# Side-chain swaps in an antibody Fv against a Phytophthora histone methyltransferase

The starting design is a 226-residue antibody Fv that sits across helices and neighbouring strands of its target, the H3 lysine-79-specific histone-lysine N-methyltransferase of Phytophthora. All structures and outcomes described here are model predictions, and none has been tested experimentally.

Target, possibly a single domain: MMDALEPLTERDIFLDVGAGIGNVLAQVALATKVSKCIGVEVRGELCSLGTERMLRNVDMYPLLRKVFLKSADVRNLLLSAQPPTCDATIIFVNNFLFEETAKIFVARELSDMTNVRIIAATSLFLS

Starting design: VH: QVQLVQSGAEVKKPGASVKVSCKAFGYNLNNDLIHWVRQAPGQGLEWVGWIYFNSGRTNYAQKFQGRVTMTRDTSISTAYMELSRLRSDDTAVYYCARGEFGGFELDIWGQGTMVTVSS VL: DIQMTQSPSSVSASVGDRVTIACRASESVKNDLNWYQQRPGKAPQLLIYAASELQSGVPSRFSGSGSGTDFTLTINSLQPEDFATYYCQQDFEDPPTFGGGTKLEIK

Backbone model:
Amino acid sequence: MMDALEPLTERDIFLDVGAGIGNVLAQVALATKVSKCIGVEVRGELCSLGTERMLRNVDMYPLLRKVFLKSADVRNLLLSAQPPTCDATIIFVNNFLFEETAKIFVARELSDMTNVRIIAATSLFLS
Amino acid sequence: QVQLVQSGAEVKKPGASVKVSCKAFGYNLNNDLIHWVRQAPGQGLEWVGWIYFNSGRTNYAQKFQGRVTMTRDTSISTAYMELSRLRSDDTAVYYCARGEFGGFELDIWGQGTMVTVSS
Amino acid sequence: DIQMTQSPSSVSASVGDRVTIACRASESVKNDLNWYQQRPGKAPQLLIYAASELQSGVPSRFSGSGSGTDFTLTINSLQPEDFATYYCQQDFEDPPTFGGGTKLEIK
């Protein structure tokens, strides 16, 4: 899909599923006009490291305030139903490292997200 | 069902200290900022600072630097703000408020704690 | 520090009216502008973030617009529960700063 070439605007909400320490979130927040960058990461220690790094740098890079890094298991978080993730318009999924049960849950939730206009994934979703 | 519940009103003399608590119910604050905002009687809102609940990292408004200390106890989901060397112009309602990680949009507020400083 | 100026300081209106409230920043805050509602004796509540994004649970009669230095909160078809004080707040840089407030009173 060529939709990834369209400009990102202040009406877009970016979601990174499997966000790690939030490198992609920070890059998007600094480089684009999106209103919010949301990350979901199951490993709480990665979320804490990413949050601390962003808080350390937000005085120099104020746009990092747009980043929301949540510690959650995607199998227990209803991406399509719960704010703020349900409002996402742009989704990035690093699903190469997901276990099969997590891939299935994510694929199901993504199919129900009504505001999404762009999905980018690192591997094919399996049935 | 997320609530922030603050400690009760305090009356203090000039030069004393006050410590206000803010306890979270129905939610873990692990990756949240807790902000403190005050409002003098009949006046607007003034930001005091924030604490990142997970690590205890703080950021204070310059006006309060050296007089305010923000701490937390993760075992009871409680944040604290202590203000020392109180003056009469510190009389205000002190609110705690949650910013979800990275956000300074304050989406959940405590009920406020009135601190009165009078001789 | 970025100064936030609200106008008017107060406004009287009737149920059903359309009301607009202005907020001006002393320098560009891009779209990092939030709006709060504070009812008498209550804590503030977030209405709008990122200049125009409605917080979850906020009625659609509230809307925000603007970018840079000039922002507007609009309330369409005013309801009895909307009589409150409204604050804008920039979160573009530390310290976050609030406008002086606009009190919306029943006529």

Numbering is sequential along each chain. Heavy-chain CDR-H2 lies along a target helix, with W50, Y52, S55 and R57 covering target T51, E52, L55 and R56. Heavy-chain N31 and F101 also meet target T51, while heavy-chain F104 and light-chain D91 and D94 gather around target R65. Each variant is built on the best design so far, called the template.

## Heavy-chain N54Y

Heavy-chain N54, in CDR-H2, only grazes target S48. With N54Y, the variant is predicted to bind tighter than the starting design and becomes the template.

The tyrosine lies against target S48 and L49, and the pose shifts. Heavy-chain F101 leaves target T51 and M54 for K70 and P84, and heavy-chain E105 gains a salt bridge to target K36. The ring probably helps by covering more of the helix, although the repositioning may contribute.

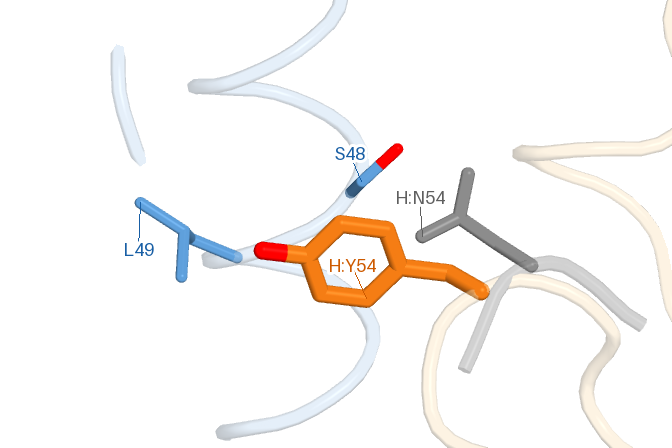
Heavy-chain N54Y beside target S48 and L49, with the old side chain gray, the new one orange and target residues blue. Only one of the repeated predictions is pictured each time, with dashes for its possible hydrogen bonds; the text goes by what most predictions agree on, which may be fewer bonds.

## Heavy-chain N31R and Y54P, light-chain E53R

Heavy-chain N31, in CDR-H1, hydrogen-bonds to target T51 and the L69 backbone, and heavy-chain Y54 covers target S48 and L49. Light-chain E53, in CDR-L2, sits against the like-charged target D87. Under these swaps, predicted binding is far worse.

Heavy-chain R31 trades the hydrogen bonds for contact with target S71, P54 scarcely reaches target S48, and Y52 loses its bond to the S48 backbone. Light-chain R53 touches target I13 and forms a salt bridge with D87. The heavy-chain losses plausibly outweigh that pairing.

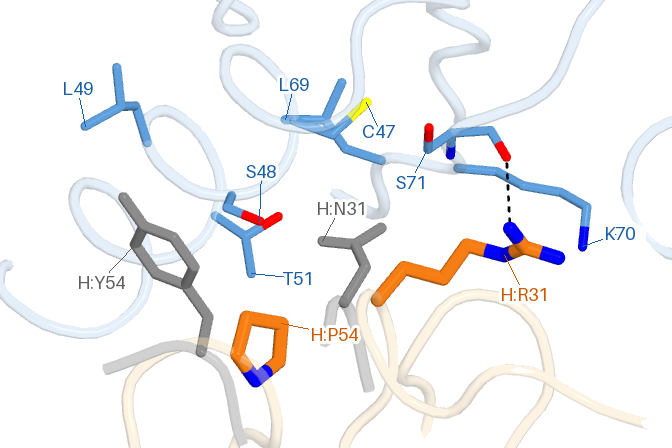
Heavy-chain N31R and Y54P near target S48, T51, L69 and S71.

## Light-chain F92Y

Light-chain F92, in CDR-L3, hydrogen-bonds through its backbone to target R65. Judged against the template, F92Y confers essentially no change in predicted binding and is not kept. The tyrosine only brushes R65, while heavy-chain F101 gains contact with target I38. The added hydroxyl appears to offer little.

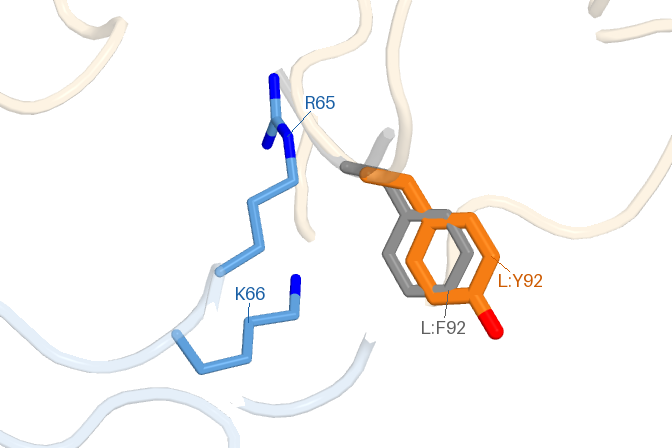
Light-chain F92Y beside target R65 and K66.

## Heavy-chain N31D and Y52F, light-chain E93A

Heavy-chain N31 bonds to target T51 and L69. Heavy-chain Y52 bonds to the target S48 backbone and rests on T51, E52 and L55, while light-chain E93 skims target R65. Variant and template are predicted to bind about equally, so the template stays.

Heavy-chain D31 bonds instead to the target S71 backbone, F52 keeps a ring against the helix, and light-chain A93 remains peripheral. The Y52 hydroxyl may be dispensable, though the swaps could offset one another.

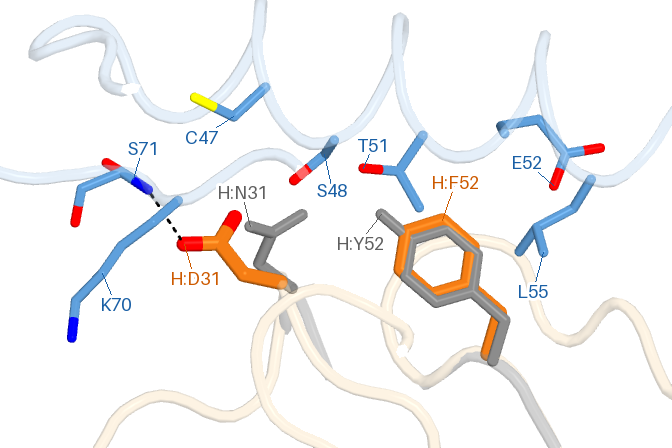
Heavy-chain Y52F and N31D with target S48, T51, E52, L55 and S71.

## Heavy-chain S55H

Heavy-chain S55 sits against target E52 and hydrogen-bonds to it. Under S55H, predicted binding is far worse. The complex cannot be placed reliably, so the new contacts are unknown. A likely explanation is that the imidazole ring is too bulky for a site that suits a small hydrogen-bond donor.

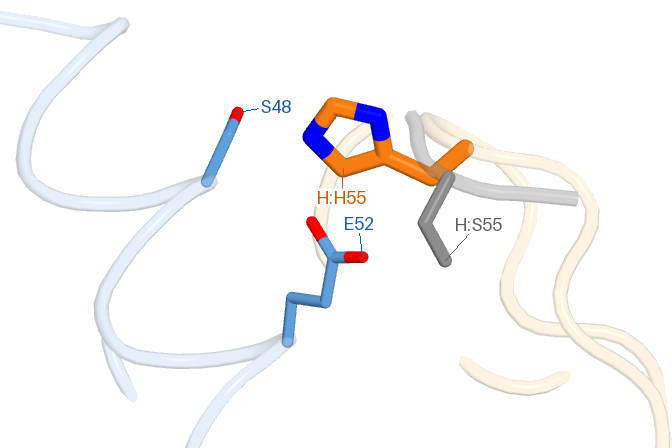
Heavy-chain S55H near target S48 and E52.

## Heavy-chain S55D and G102A, light-chain D91Y

Heavy-chain S55 bonds to target E52, heavy-chain G102 in CDR-H3 grazes target F68, and the light-chain D91 backbone bonds to target R65. Relative to the template, these swaps greatly diminish predicted binding.

No dependable pose emerges. Aspartate at heavy-chain 55 would face the negative charge of target E52, but the added bulk at the other positions could also matter.

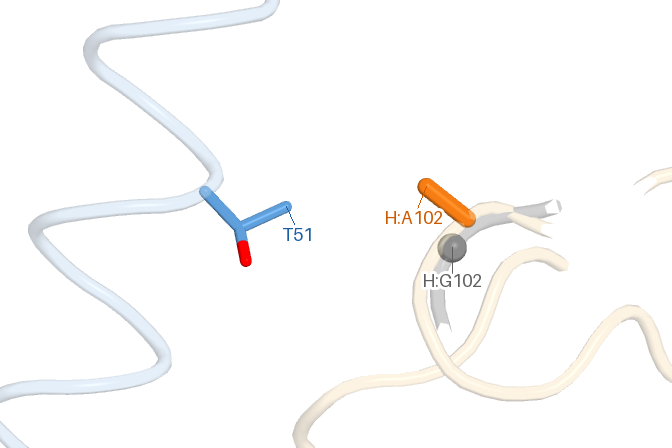
Heavy-chain G102A near target T51, overlaid on the template's pose.

## Light-chain E93S

Light-chain E93, in CDR-L3, makes only glancing contact with target R65. The E93S variant is expected to bind about as well as the template and is not carried forward. Serine is equally marginal, although heavy-chain Y52 and F101 add contacts with target S48 and I38, respectively. The glutamate's charge seems to contribute little despite the nearby arginine.

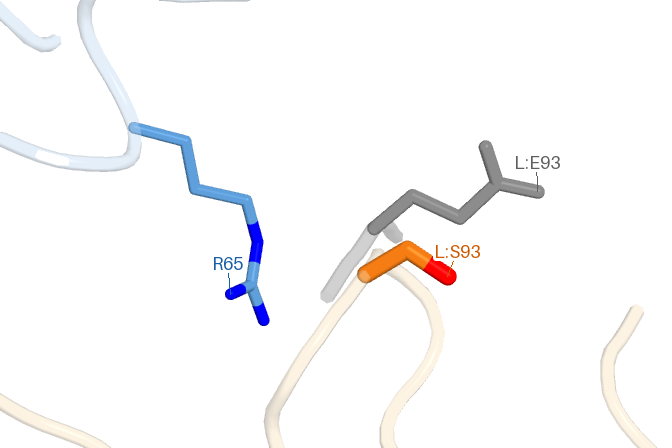
Light-chain E93S beside target R65.

## Heavy-chain W50M and F101V, light-chain E93Y

Heavy-chain W50 rests on target L55, and heavy-chain F101, in CDR-H3, spans target F68, L69, K70 and P84. Light-chain E93 just reaches target R65. Under these swaps, modelled binding is far worse.

The variant's placement is uncertain. Removing both heavy-chain aromatic groups probably costs packing on helix and strand together, though no single swap can be blamed.

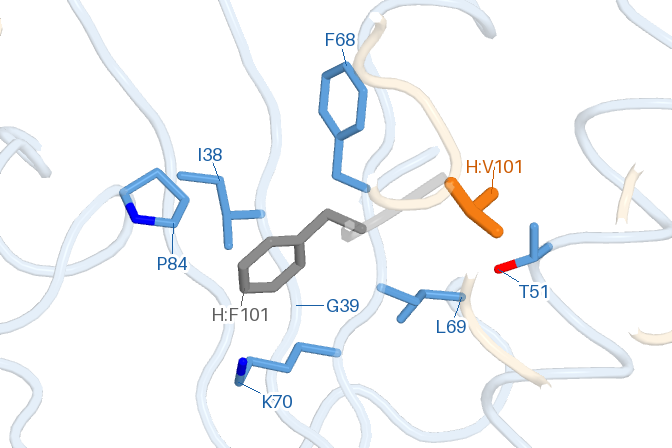
Heavy-chain F101V among target F68, L69, K70 and P84, overlaid on the template's pose.

## Heavy-chain L33I, Y52T and Y54R

Heavy-chain L33, in CDR-H1, lightly touches target L55, while heavy-chain Y52 and Y54 line the target helix from S48 to L55. Judged against the template, the combination confers sharply diminished predicted binding.

The model gives no trustworthy arrangement. Loss of both tyrosine rings is a plausible cause, since threonine is much shorter and arginine is flexible and charged.

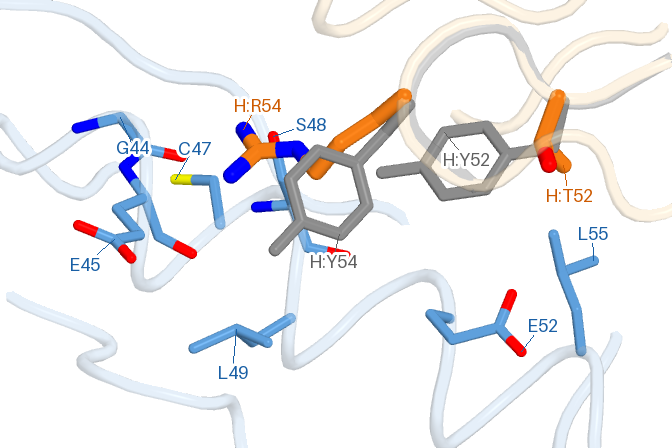
Heavy-chain Y52T and Y54R near target S48, L49, E52 and L55, overlaid on the template's pose.

## Heavy-chain Y52W

Heavy-chain Y52 fits against target T51, E52 and L55 and bonds to the S48 backbone. The Y52W variant is predicted to bind far more weakly than the template, and its pose is unresolved. Since phenylalanine is tolerated in an earlier combination, the site seems to accept a six-membered ring but not the larger indole.

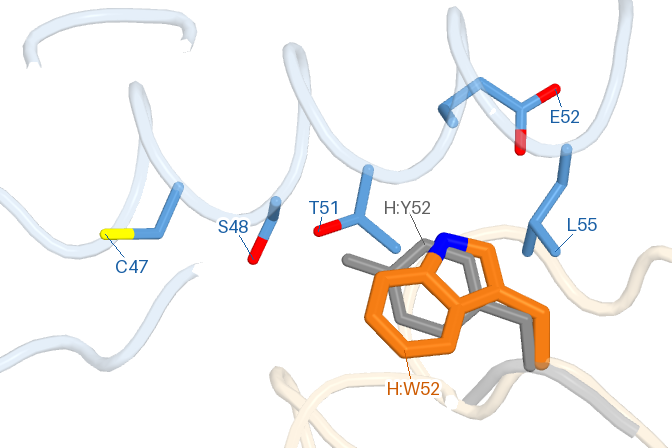
Heavy-chain Y52W with target S48, T51, E52 and L55.

## Heavy-chain R57P

Heavy-chain R57 stretches over target E52, L55 and R56, forming a salt bridge with E52 despite the positive R56 nearby. Under R57P, computed binding is far worse. No reliable contacts can be assigned, but proline cannot supply the salt bridge and may also distort CDR-H2.

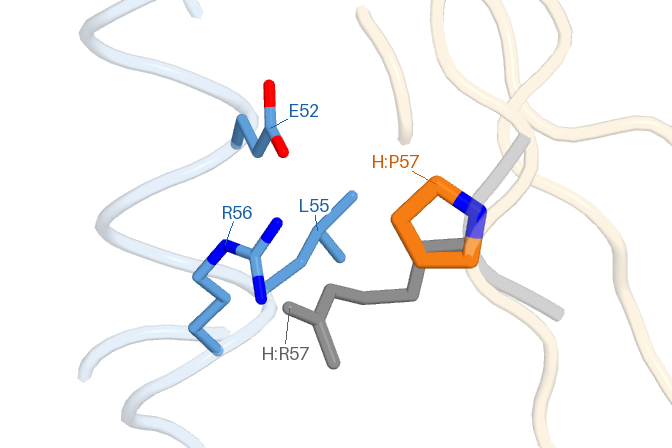
Heavy-chain R57P beside target E52, L55 and R56.

## Light-chain E53R

Light-chain E53 holds its negative charge against target D87, an acidic helix residue. Compared with the template, E53R alone improves predicted binding, and it is carried forward alongside heavy-chain N54Y.

The arginine keeps the contact with D87 and forms a salt bridge, apparently turning repulsion into attraction. This also implicates the heavy-chain swaps in the earlier loss with N31R, Y54P and light-chain E53R.

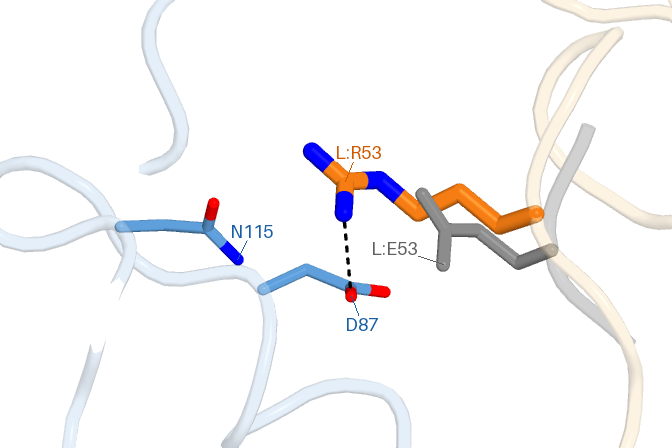
Light-chain E53R with target D87 and N115.

## Heavy-chain N31D, Y54F and S55N

In the current template, heavy-chain N31 bonds to target S48. Heavy-chain Y54 bonds to target E45 while covering S48 and L49, and heavy-chain S55 bonds to target E52. The variant is predicted to bind far more weakly than the template.

Heavy-chain D31 moves to target K70 and S71, F54 touches only target S48, and N55 keeps the bond to target E52 without the packing. Heavy-chain Y52 also loses its S48 bond and E52 contact. The hold on the helix seems to loosen through several small losses, none isolated here.

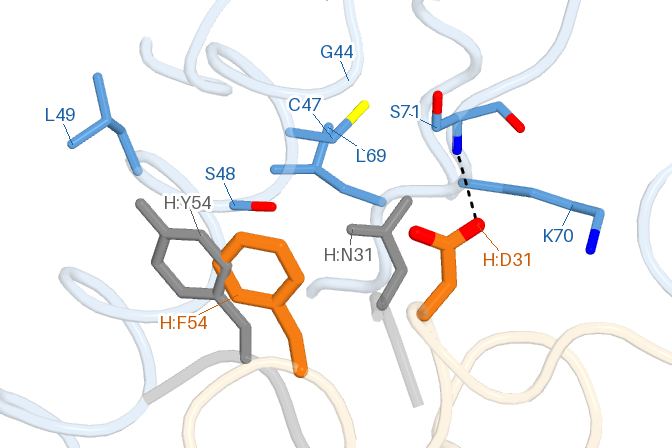
Heavy-chain N31D and Y54F near target S48, L49, K70 and S71.

## Light-chain F92E

Light-chain F92 engages target R65 through a backbone hydrogen bond. Under F92E, predicted binding is essentially unaffected, and the template stays. Glutamate preserves the bond without adding a salt bridge, which suggests that this contact depends little on the side chain.

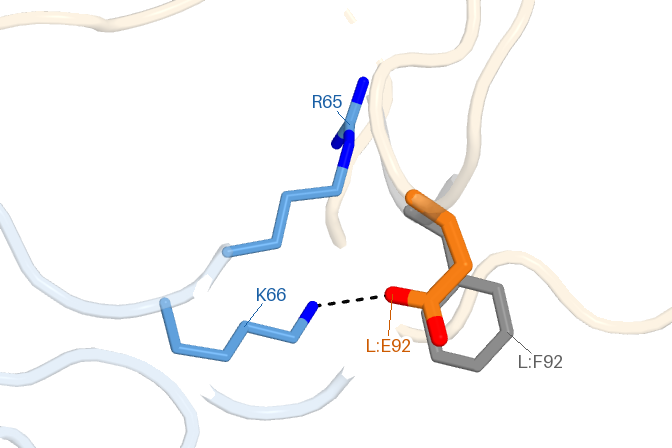
Light-chain F92E beside target R65 and K66.

## Heavy-chain R57E

Heavy-chain R57 pairs with target E52 and lies against L55 and the like-charged R56. Judged against the template, R57E confers greatly diminished predicted binding.

The glutamate hardly reaches target R56, and heavy-chain S55 and Y54 lose their bonds to target E52 and E45, respectively. As with proline, losing the E52 pairing appears to cost much more than relief from R56 repays.

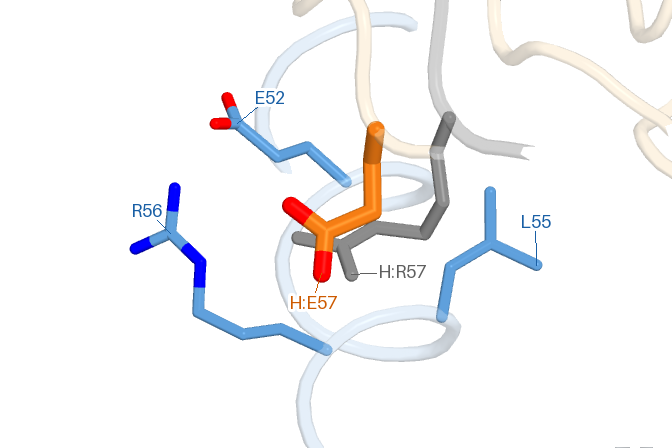
Heavy-chain R57E with target E52, L55 and R56.

## Heavy-chain F101D, light-chain F92E and P96L

Heavy-chain F101 now contacts target I38, F68, K70, P84 and T85. In light-chain CDR-L3, the F92 backbone bonds to target R65, and P96 has no steady partner. The variant is predicted to bind tighter than the template, and all three swaps are kept.

Heavy-chain D101 forms a salt bridge with K70 on the target strand. Light-chain E92 retains the backbone bond, and L96 brushes target R65. Heavy-chain N31 regains its bond to target T51, and heavy-chain F104 meets target F68. The new charge pair is a plausible source of the gain, since F92E alone is neutral, but its effect cannot be separated from that of P96L.

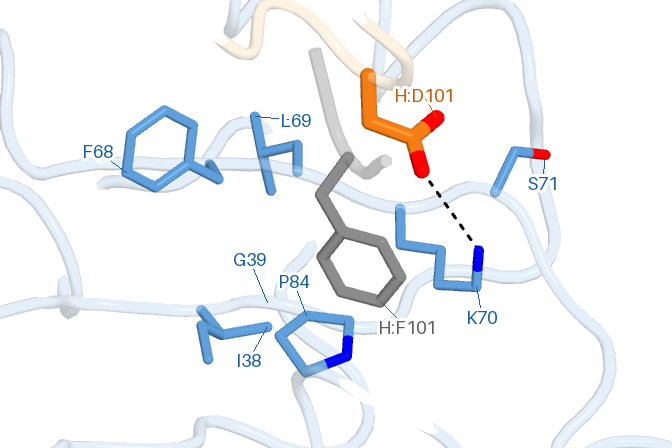
Heavy-chain F101D among target I38, F68, K70 and P84.

## Heavy-chain W50L and Y52K, light-chain E92W

Heavy-chain W50 and Y52 both cover target L55, with Y52 also reaching S48, T51 and E52. The light-chain E92 backbone bonds to target R65. Under these swaps, predicted binding is far worse.

The model settles on no clear pose. Lost aromatic packing on the helix is the likeliest reason, in keeping with the other variants that remove these rings, though the light-chain tryptophan may contribute.

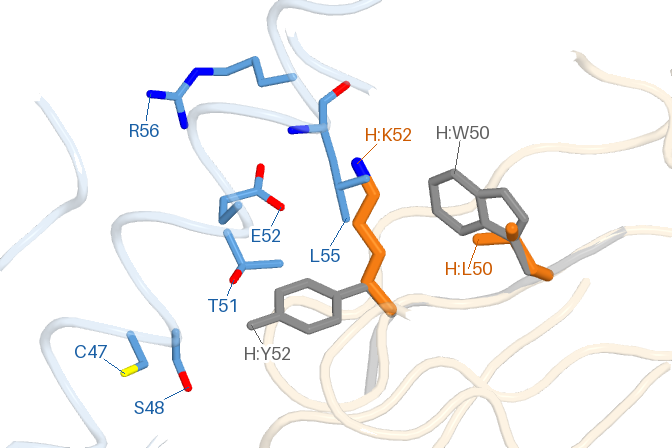
Heavy-chain Y52K and W50L near target T51, E52 and L55, overlaid on the template's pose.

## Heavy-chain N54Y and F101D with light-chain E53R, F92E and P96L

The best design overall carries these five swaps. It is predicted to bind far better than the starting design, and its interface is modelled with confidence.

Final design: VH: QVQLVQSGAEVKKPGASVKVSCKAFGYNLNNDLIHWVRQAPGQGLEWVGWIYFYSGRTNYAQKFQGRVTMTRDTSISTAYMELSRLRSDDTAVYYCARGEDGGFELDIWGQGTMVTVSS VL: DIQMTQSPSSVSASVGDRVTIACRASESVKNDLNWYQQRPGKAPQLLIYAASRLQSGVPSRFSGSGSGTDFTLTINSLQPEDFATYYCQQDEEDPLTFGGGTKLEIK

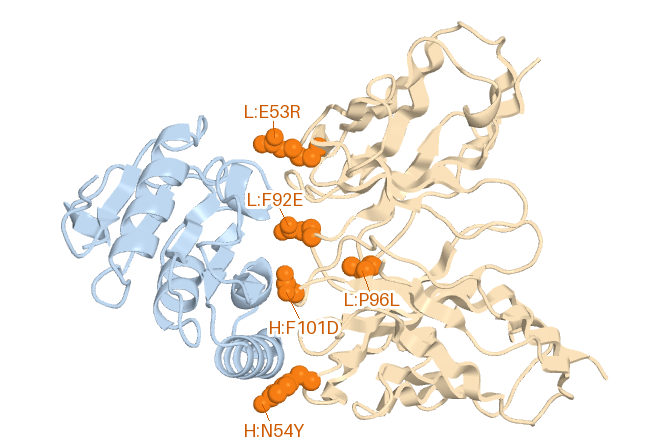
The whole final complex, with the target pale blue, the binder pale orange and side chains that differ from the start as orange spheres.

The predictions favor a binder whose heavy-chain CDR-H2 closely fits the target helix from S48 to R56. That means a tyrosine-sized ring at position 52, tyrosine at 54, a small hydrogen-bond donor at 55 and arginine at 57, the last two engaging target E52. Heavy-chain W50 and N31 also appear worth keeping, although they are changed only in combinations.

Beyond that helix, the predictions favor complementary charge. Light-chain R53 opposite target D87 has the most direct support. In the final model, heavy-chain E100 and D101 also pair with target K70, heavy-chain E105 with target K36, and light-chain D94 with target R65. Light-chain positions 92 and 93 tolerate several side chains. The changes to avoid are extra bulk at heavy-chain 52 or 55, loss of the CDR-H2 aromatic rings, proline in that loop, and acidic side chains facing target E52 or D87.